A binder at this site had to cover greasy leucine and tyrosine side chains while also accommodating the histidines, acids and arginines scattered among them. The mostly helical surface belongs to a HEPN domain-containing protein from Bacteroidales, and the binder was a nanobody. All structures and binding outcomes here were predicted, and none was measured.

Target sequence: MRQENGSVRKLRELLDDKIAAVESVMRKGLESASTDYCRFFEWKAAYLYKGELLRGHYRLLRNKVGRTDDVEDLKRYFGDIARYHKERLASGRPAGSGAHPMADTCHALSLECSRQVLKDCLEFSRLLSIGQPEQDVKEENGQPVKHRTNGLKR

Starting nanobody: QVQLVESGGGLVQAGGSLRLSCAASGRTSIVIGMGWFRQAQGKEREFVATINFSDDSTYYTNSVKGRFTISRDDATNTVYLQMNSLKPEDTAIYYCAAIGLLPNLPVEDESSYKYWGQGTQVTVSS

The two are predicted to dock like this:
């Protein structure tokens, strides 16, 4: 069980860091809800809503990455996730018949989360490619730069 | 492009138990939760239970709390509904349903569920 791929281990750490960062922002935002609800609603509620969506999504990703060291399976997995978010962003706003009063706002916030996760998936795939030294140059014709960050995560 | 297949329905006497299964296949990577709805003859489809795959939290409609348990097997993308102490009013077609990534509607709202099975009949005789 301890035969971790180095890039997969760093990806686990990156996802743990993203989850912790979201949880920290959410904890700070919730403190204001108990003292000034109107100010909370105006300034914090949207960030907490997005934080809850991203936390759930990052936990789902972390569960997958925690179960395997298979880099190619993970690349396919993140590719499929990225395709989902590209499709979601391209389709525009779905019909909201019977929706609650905040439905349009919640949908817009969820699309912001899709943009963030799409960026994250590209970052994750690059991290996984750095961990494959003998295959660093595989077919990447539209993506000129192999990530030379070697520092991966510090 | 998620396919859901229910199984385990049937005829059972009141007070009895049944276990429904729902296997997900296809693009299961984009599913963050799964649940069950039911529709009795002549009635609207209603929410029964759901499970969130990110943290395994569960949510039940009030009429089944304490009697039904939803669970999952992450390795096989299969969700189960254990139904105990069944009553005649539990008679319905039970549908499995799945939530896509970044859900932005309440989990008891069937509009939250993008993918649906064909249903399995549960009949509880008195």
């Amino acid at each position: 069980m301890r035969q971790e791929n180095g890039s997969v281990r760093k990806l686990r750490e990156l996802l743990d860091d993203k989850i912790a960062a979201v949880e920290s922002v959410m904890r700070k935002g919730l403190e204001s809800a108990s003292t000034d609800y109107c100010r909370f609603f105006e300034w914090k509620a949207a960030y907490l809503y997005k934080g809850e969506l991203l936390r759930g999504h990052y936990r789902l990703l972390r569960n997958k990455v925690g179960r395997t060291d298979d880099v190619e399976d993970l690349k396919r997995y993140f590719g499929d996730i990225a395709r989902y978010h590209k499709e979601r962003l391209a389709s525009g706003r779905p019909a909201g018949s019977g929706a609650h009063p905040m439905a349009d706002t919640c949908h817009a916030l969820s699309l912001e989360c899709s943009r963030q996760v799409l960026k994250d998936c590209l970052e994750f795939s690059r991290l996984l490619s750095i961990g494959q030294p003998e295959q660093d140059v595989k077919e990447e014709n539209g993506q000129p730069v192999k990530h030379r960050t070697n520092g991966l995560k510090r | 492009q998620v396919q859901l297949v229910e199984s385990g329905g049937g005829l059972v006497q009141a007070g009895g138990s049944l276990r429904l299964s729902c296997a997900a296949s296809g693009r299961t990577s984009i599913v963050i939760g799964m649940g069950w709805f039911r529709q009795a003859q002549g009635k609207e489809r209603e929410f029964v239970a759901t499970i969130n795959f990110s943290d395994d939290s569960t949510y039940y409609t009030n009429s089944v709390k304490g009697r039904f348990t939803i669970s999952r097997d992450d390795a096989t993308n299969t969700v189960y509904l254990q139904m105990n102490s069944l009553k005649p009013e539990d008679t319905a077609i039970y549908y499995c349903a799945a939530i896509g990534l970044l859900p932005n509607l309440p989990v008891e709202d069937e509009s939250s569920y993008k993918y649906w099975g064909q249903g399995t009949q549960v009949t509880v005789s008195s």

Residues are numbered sequentially along each chain, without an antibody numbering scheme. Each variant was built from and compared with the parent, meaning the best design up to that point.

## Variant 1: S29N

Binder S29, in CDR1, lay against target Y77 and hydrogen-bonded to target D80. Mutation to asparagine was predicted to boost binding, and this variant became the parent. N29 kept both interactions, as suits a small hydrogen-bond donor beside an acid, but the contacts did not explain its advantage.

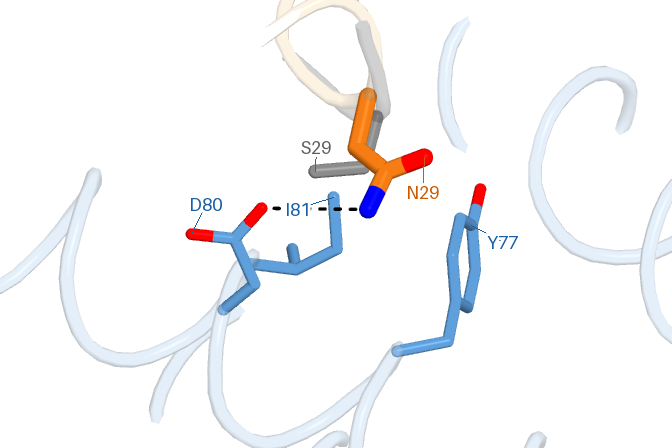
S29N beside target Y77, D80 and I81, with the old side chain in gray, the new one in orange and target residues in blue. Throughout, dashed lines are the polar contacts of just the one model drawn; the discussion ignores those that don't recur across predictions.

## Variant 2: L101V

In CDR3, L101 nestled against target H57, I81 and Y84, with a backbone hydrogen bond to Y84. The valine variant scored far below the parent. V101 kept that bond and touched target H85 but lost I81, suggesting that it was too short. Binder R27 also lost its salt bridge to target D80.

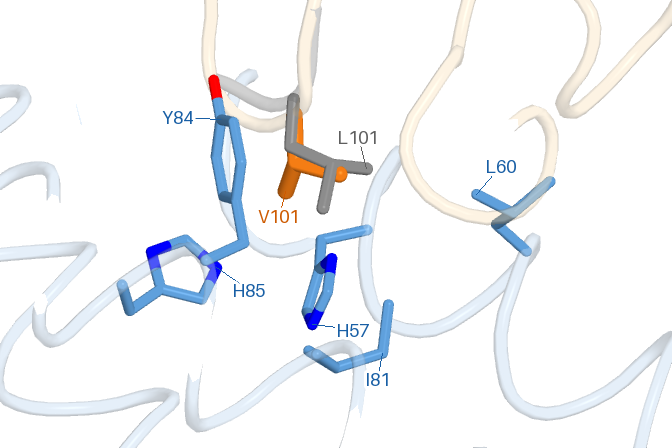
L101V among target H57, L60, I81, Y84 and H85.

## Variant 3: R27Y, N29Y, N104Q

Binder R27 formed salt bridges with target D80 and E87, N29 hydrogen-bonded to D80, and N104 contacted target Y49 and C106. Replacing them together was predicted to diminish binding sharply. No reliable bound arrangement emerged. Removing the charge at 27 may have mattered, but the mutations could not be judged separately.

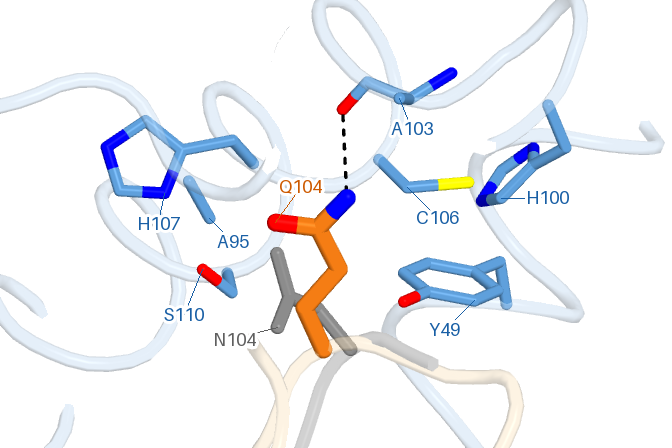
N104Q near target Y49, H100, C106, H107 and S110.

## Variant 4: I32Y

The CDR1 residue I32 rested against target G56 and L60. With tyrosine here, the design scored above the parent and replaced it. Y32 retained only the G56 contact. A flat ring can lie well over a helix where glycine leaves the backbone exposed, though that explanation remained tentative.

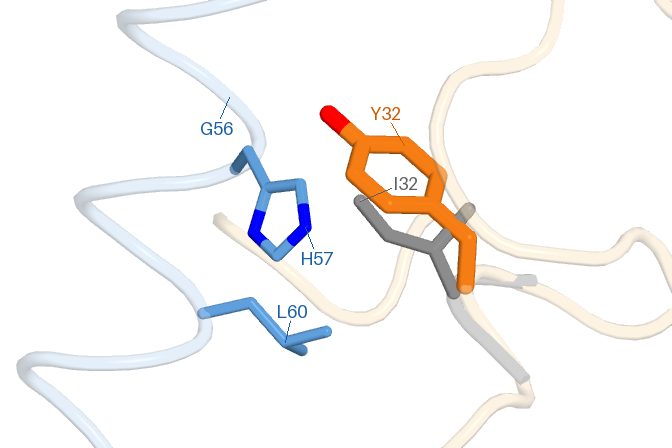
I32Y beside target G56, H57 and L60.

## Variant 5: G100A

Binder G100, in CDR3, only grazed target Y84. Adding a methyl group was predicted to diminish binding greatly. The model could not place this nanobody with confidence, so the cause was unclear. Alanine may have altered the loop's preferred shape in this particular parent.

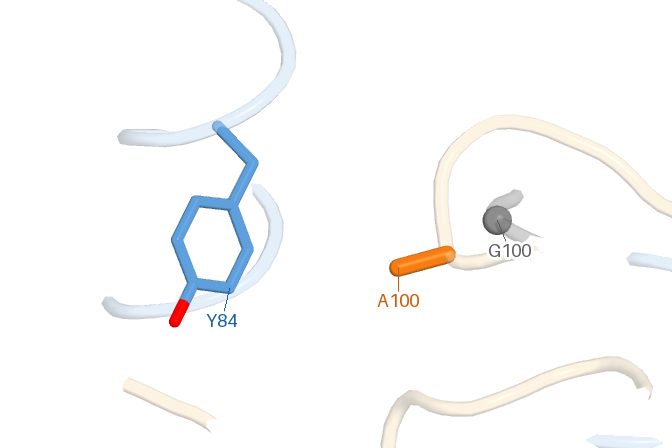
G100A next to target Y84.

## Variant 6: L102Y

Binder L102 occupied a pocket lined by target L53, H57, H85, R88, C113 and S114. Tyrosine scored far below leucine. Y102 lost R88 and S114, and binder K114 lost a hydrogen bond to target Y84. The rigid ring probably matched the pocket less well than a branched aliphatic chain.

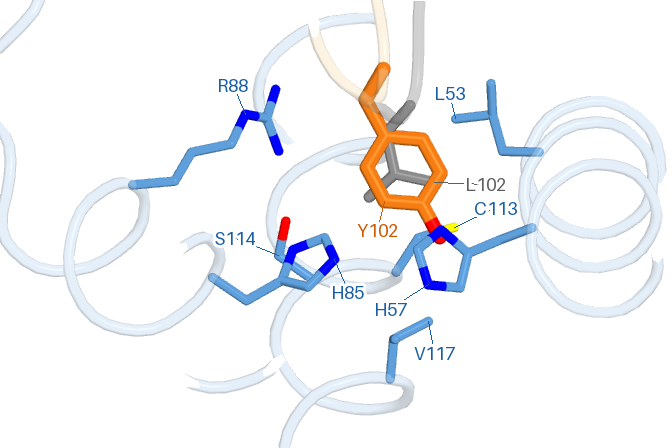
L102Y among target L53, H57, H85, R88, C113 and S114.

## Variant 7: L102W

Tryptophan was substituted for the same leucine, between target H57, H85 and C113. A large drop in binding was predicted. W102 reached target L54 and V117 and hydrogen-bonded to H85, but binder L101 lost H57 and the bond from binder K114 to target Y84 disappeared. The indole seemed to make room at the expense of other contacts.

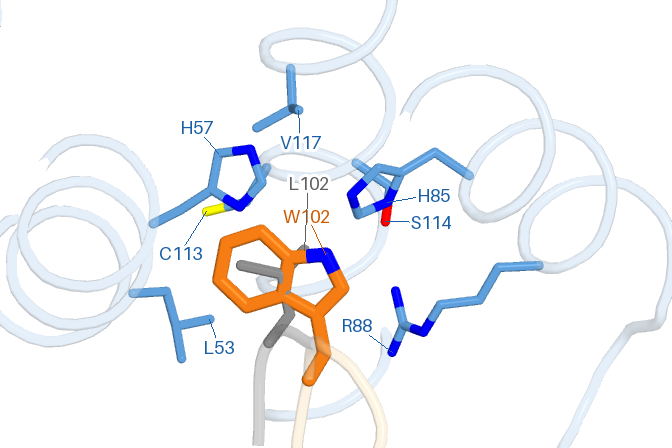
L102W among target L53, H57, H85, R88, C113 and V117.

## Variant 8: G100W, L101V, N104I

In the parent's CDR3, G100 skimmed target Y84, L101 sat against H57, I81 and Y84, and N104 lightly touched a patch including target Y49 and H107. The combined mutations scored far below the parent. The complex had no dependable geometry. L101V had already fared badly alone, leaving the effects of the other mutations unknown.

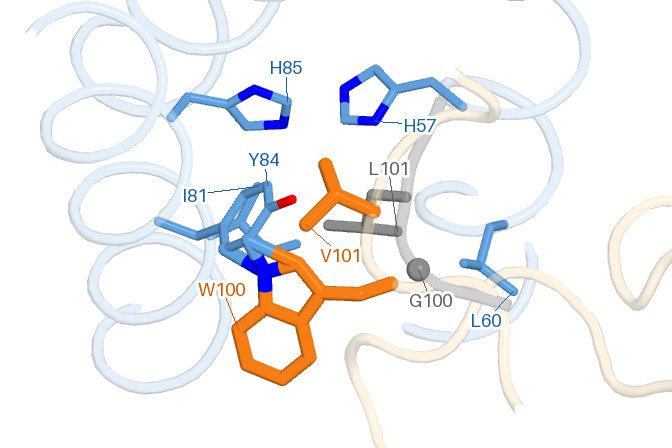
L101V and G100W near target H57, L60, I81, Y84 and H85.

## Variant 9: N29P

Proline replaced binder N29, the partner of target Y77 and D80. This was predicted to diminish binding substantially. P29 made no consistent contact, and binder R27 lost its hydrogen bond to the target D80 backbone and its salt bridge to E87. Proline cannot donate a hydrogen bond and may also have reshaped CDR1.

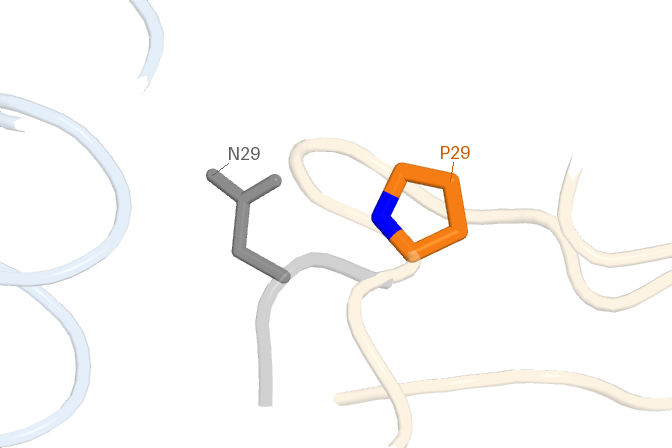
N29P, with the old binder superimposed on the new pose.

## Variant 10: N29S, G100A, P106H

Binder N29 contacted target Y77 and D80, G100 brushed target Y84, and P106 had no regular partner. The variant scored above the parent, and all three mutations were carried forward.

The restored S29 kept the Y77 and D80 interactions, A100 still only brushed Y84, and binder H106 lightly met target H100. Binder P103 now lay against target L53, and L105 against Y49 and E52, although binder K114 lost its bond to target Y84. CDR3 may have settled differently, but no single mutation could be credited. G100A had scored far below its parent when made alone, so its effect apparently depended on context.

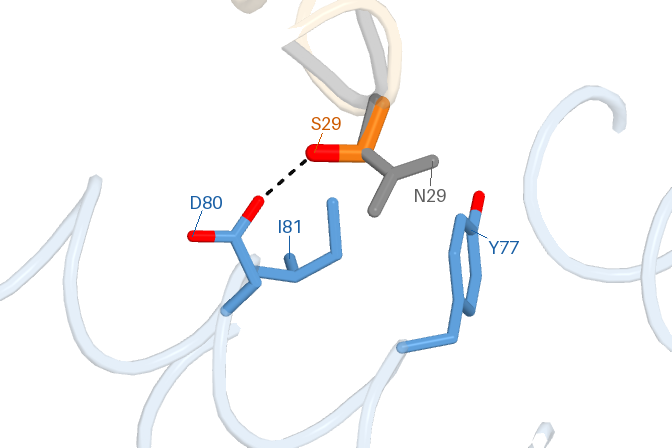
N29S beside target Y77, D80 and I81.

## Variant 11: S54G

In CDR2, S54 lay against target G56, and its backbone hydrogen-bonded to target N63. Removing the side chain was predicted to diminish binding. G54 lost both interactions and only grazed target R59, L60 and N63. Serine probably supplied a close fit and steadied the backbone.

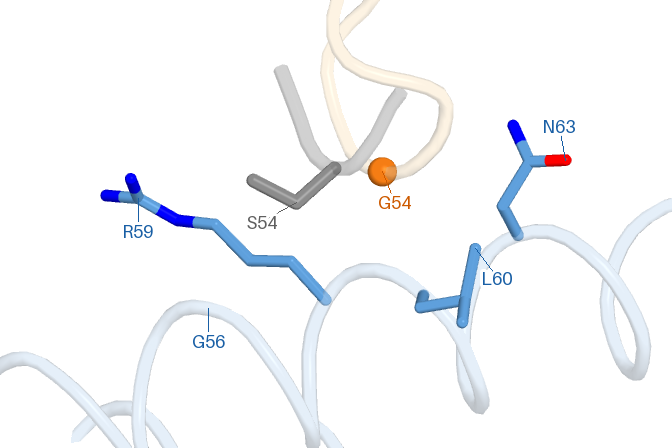
S54G near target G56, R59, L60 and N63.

## Variant 12: L102H

In this parent, L102 contacted target H57, H85, R88, C113 and S114. Histidine scored below it. H102 exchanged R88 for target S110, while binder P103 lost target L53. A polar ring was probably a poorer filling for this pocket than leucine.

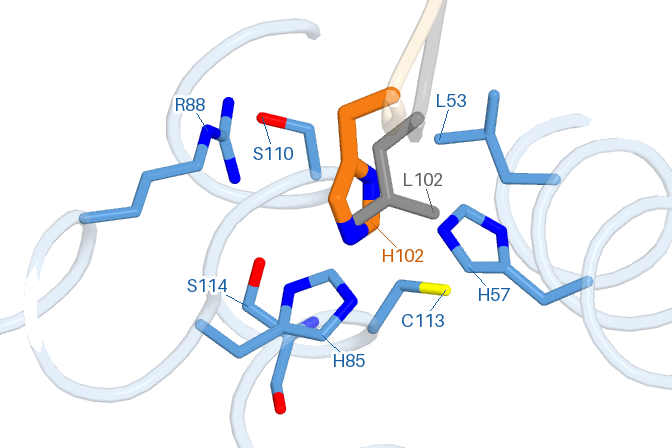
L102H among target H57, H85, R88, S110, C113 and S114.

## Variant 13: L102T

Threonine took the place of binder L102 in the pocket around target H85 and C113. Predicted binding fell. T102 retained only target R88, and binder L101 lost target H57, suggesting that the short, polar side chain left the pocket underfilled.

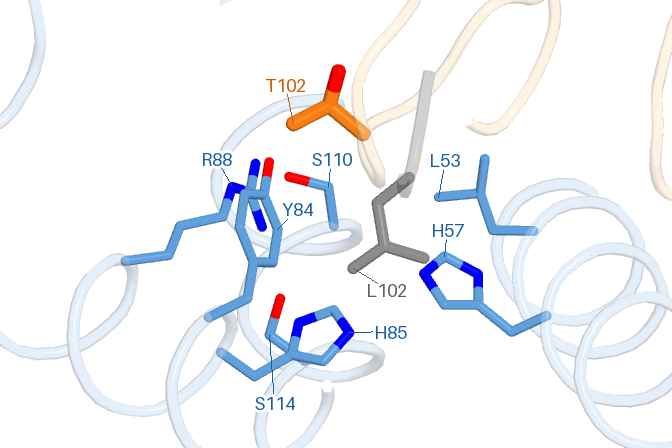
L102T near target H57, H85, R88 and S114.

## Variant 14: L101Y

Binder L101, seated against target H57, I81 and Y84, was changed to tyrosine. The result scored below the parent. Y101 hydrogen-bonded to H57 and reached target L60, H85 and V117, but lost the backbone bond to Y84. Binder L102 also lost target H57 and R88, and R27 lost its salt bridge to D80. The extra bulk probably shifted the binder.

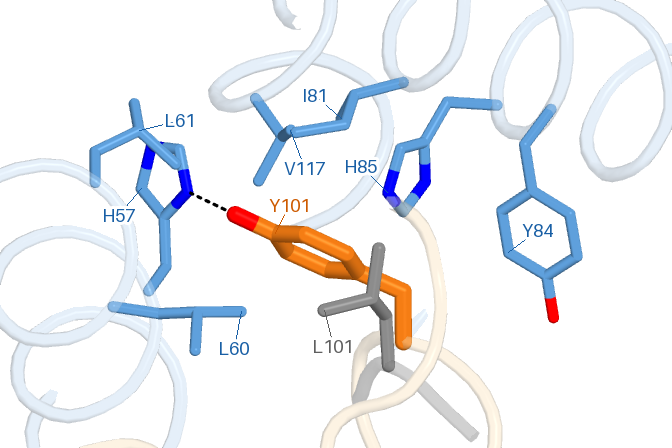
L101Y among target H57, L60, I81, Y84, H85 and V117.

## Variant 15: S54Y

Tyrosine replaced binder S54, which touched target G56 and bonded to N63 through its backbone. The mutation was predicted to diminish binding markedly. Y54 kept both interactions and added target R59 and L60. However, binder D55 lost its salt bridge to R59, and L102 lost target H57 and R88, suggesting that the ring displaced other parts of the interface.

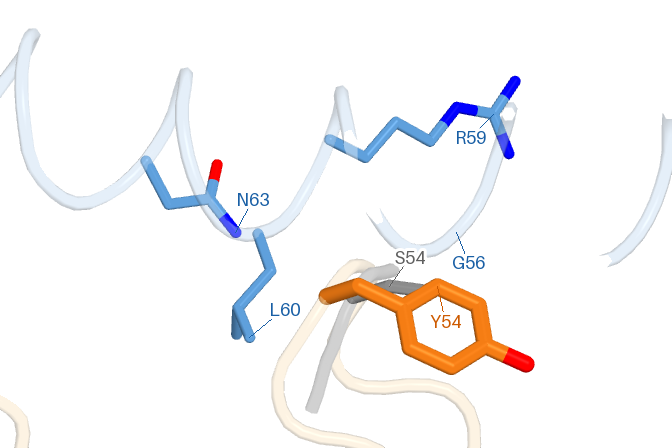
S54Y beside target G56, R59, L60 and N63.

## Variant 16: S54N

The same serine, next to target G56 and N63, was changed to asparagine. This variant scored far below the parent. N54 touched target G56 and R59, but the backbone bonds from binder positions 53 and 54 to N63 were gone. So were the salt bridges from binder D55 to target R59 and from R27 to D80. Even modest added bulk appeared to fit poorly here.

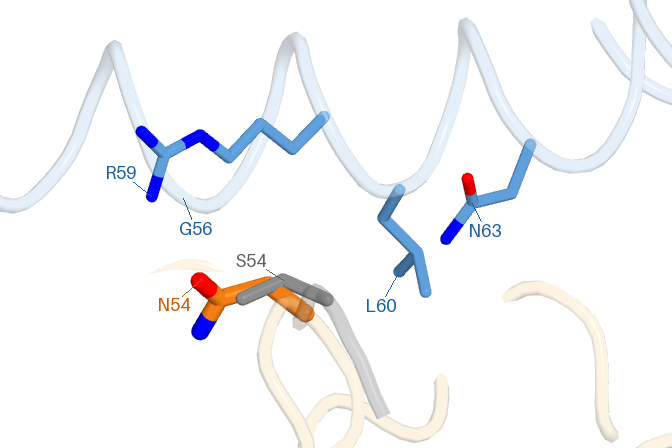
S54N beside target G56, R59, L60 and N63.

## Variant 17: S29L

Binder S29, lying against target Y77 and bonded to D80, was mutated to leucine. Much weaker binding was predicted. L29 found no lasting partner, and binder R27 lost its hydrogen bond and salt bridge to D80. Like proline, leucine lacks the side-chain donor that serine and asparagine offered this acid, which may explain the loss.

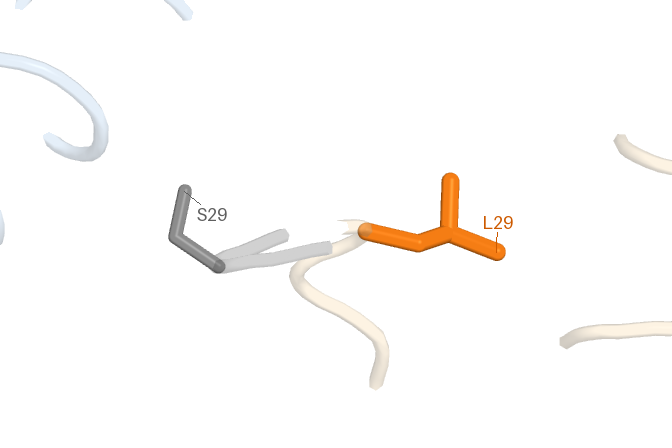
S29L, with the old binder superimposed on the new pose.

## Variant 18: I99G, L102I, L105R

Binder I99 had no consistent target contact, L102 filled its pocket, and L105 lay across target Y49, E52 and L53. Together, the mutations scored below the parent. G99 still had no partner, I102 kept only target H85 and C113, and R105 held no stable contact despite the nearby acid. Lost hydrophobic packing was a plausible cause, though no mutation was isolated.

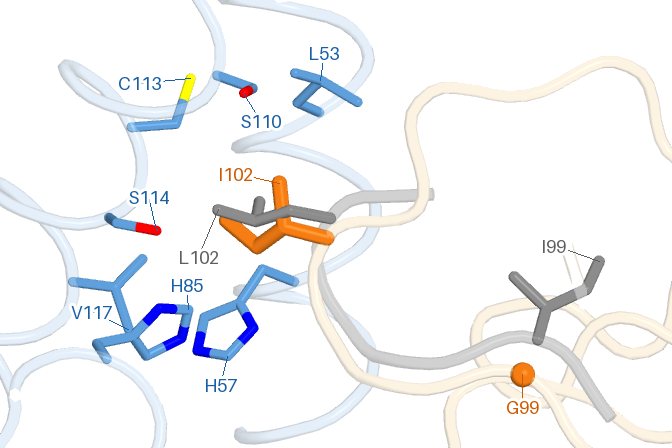
L102I and I99G, shown with target L53, H57, H85, C113 and S114.

## Final design and preferences of the site

Variant 10 was the best design overall. It scored far above the starting nanobody and had a confidently predicted interface. Because position 29 had returned to serine, its net mutations were I32Y, G100A and P106H.

Final nanobody: QVQLVESGGGLVQAGGSLRLSCAASGRTSIVYGMGWFRQAQGKEREFVATINFSDDSTYYTNSVKGRFTISRDDATNTVYLQMNSLKPEDTAIYYCAAIALLPNLHVEDESSYKYWGQGTQVTVSS

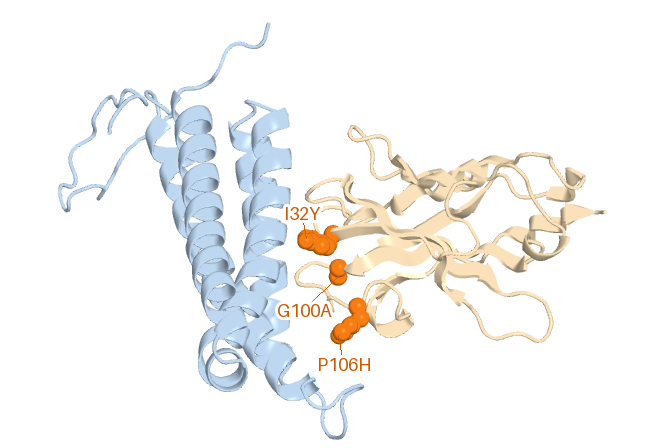
The whole final complex, with the target in pale blue, the binder in pale orange and side chains that differ from the start as orange spheres.

The predictions favored leucines at binder positions 101 and 102, the first against target H57, I81 and Y84 and the second in the pocket around H85 and C113. Shorter, polar or aromatic replacements scored lower, even when they added contacts. Binder P103 and L105 extended this hydrophobic surface toward target L53 and Y49. Alanine at binder position 100 was favored only in combination with N29S and P106H.

In CDR1, the predictions favored a small hydrogen-bond donor at 29, serine or asparagine, facing target D80, and tyrosine at 32 over target G56. Binder R27 paired with target D80 and E87, although it was never mutated alone. In CDR2, they favored serine at 54, with backbone bonds to target N63 and the adjacent binder D55 paired with target R59.

The modelled choices to avoid were proline or leucine at binder position 29, glycine or larger side chains at 54, and rings or shortened side chains at 101 and 102.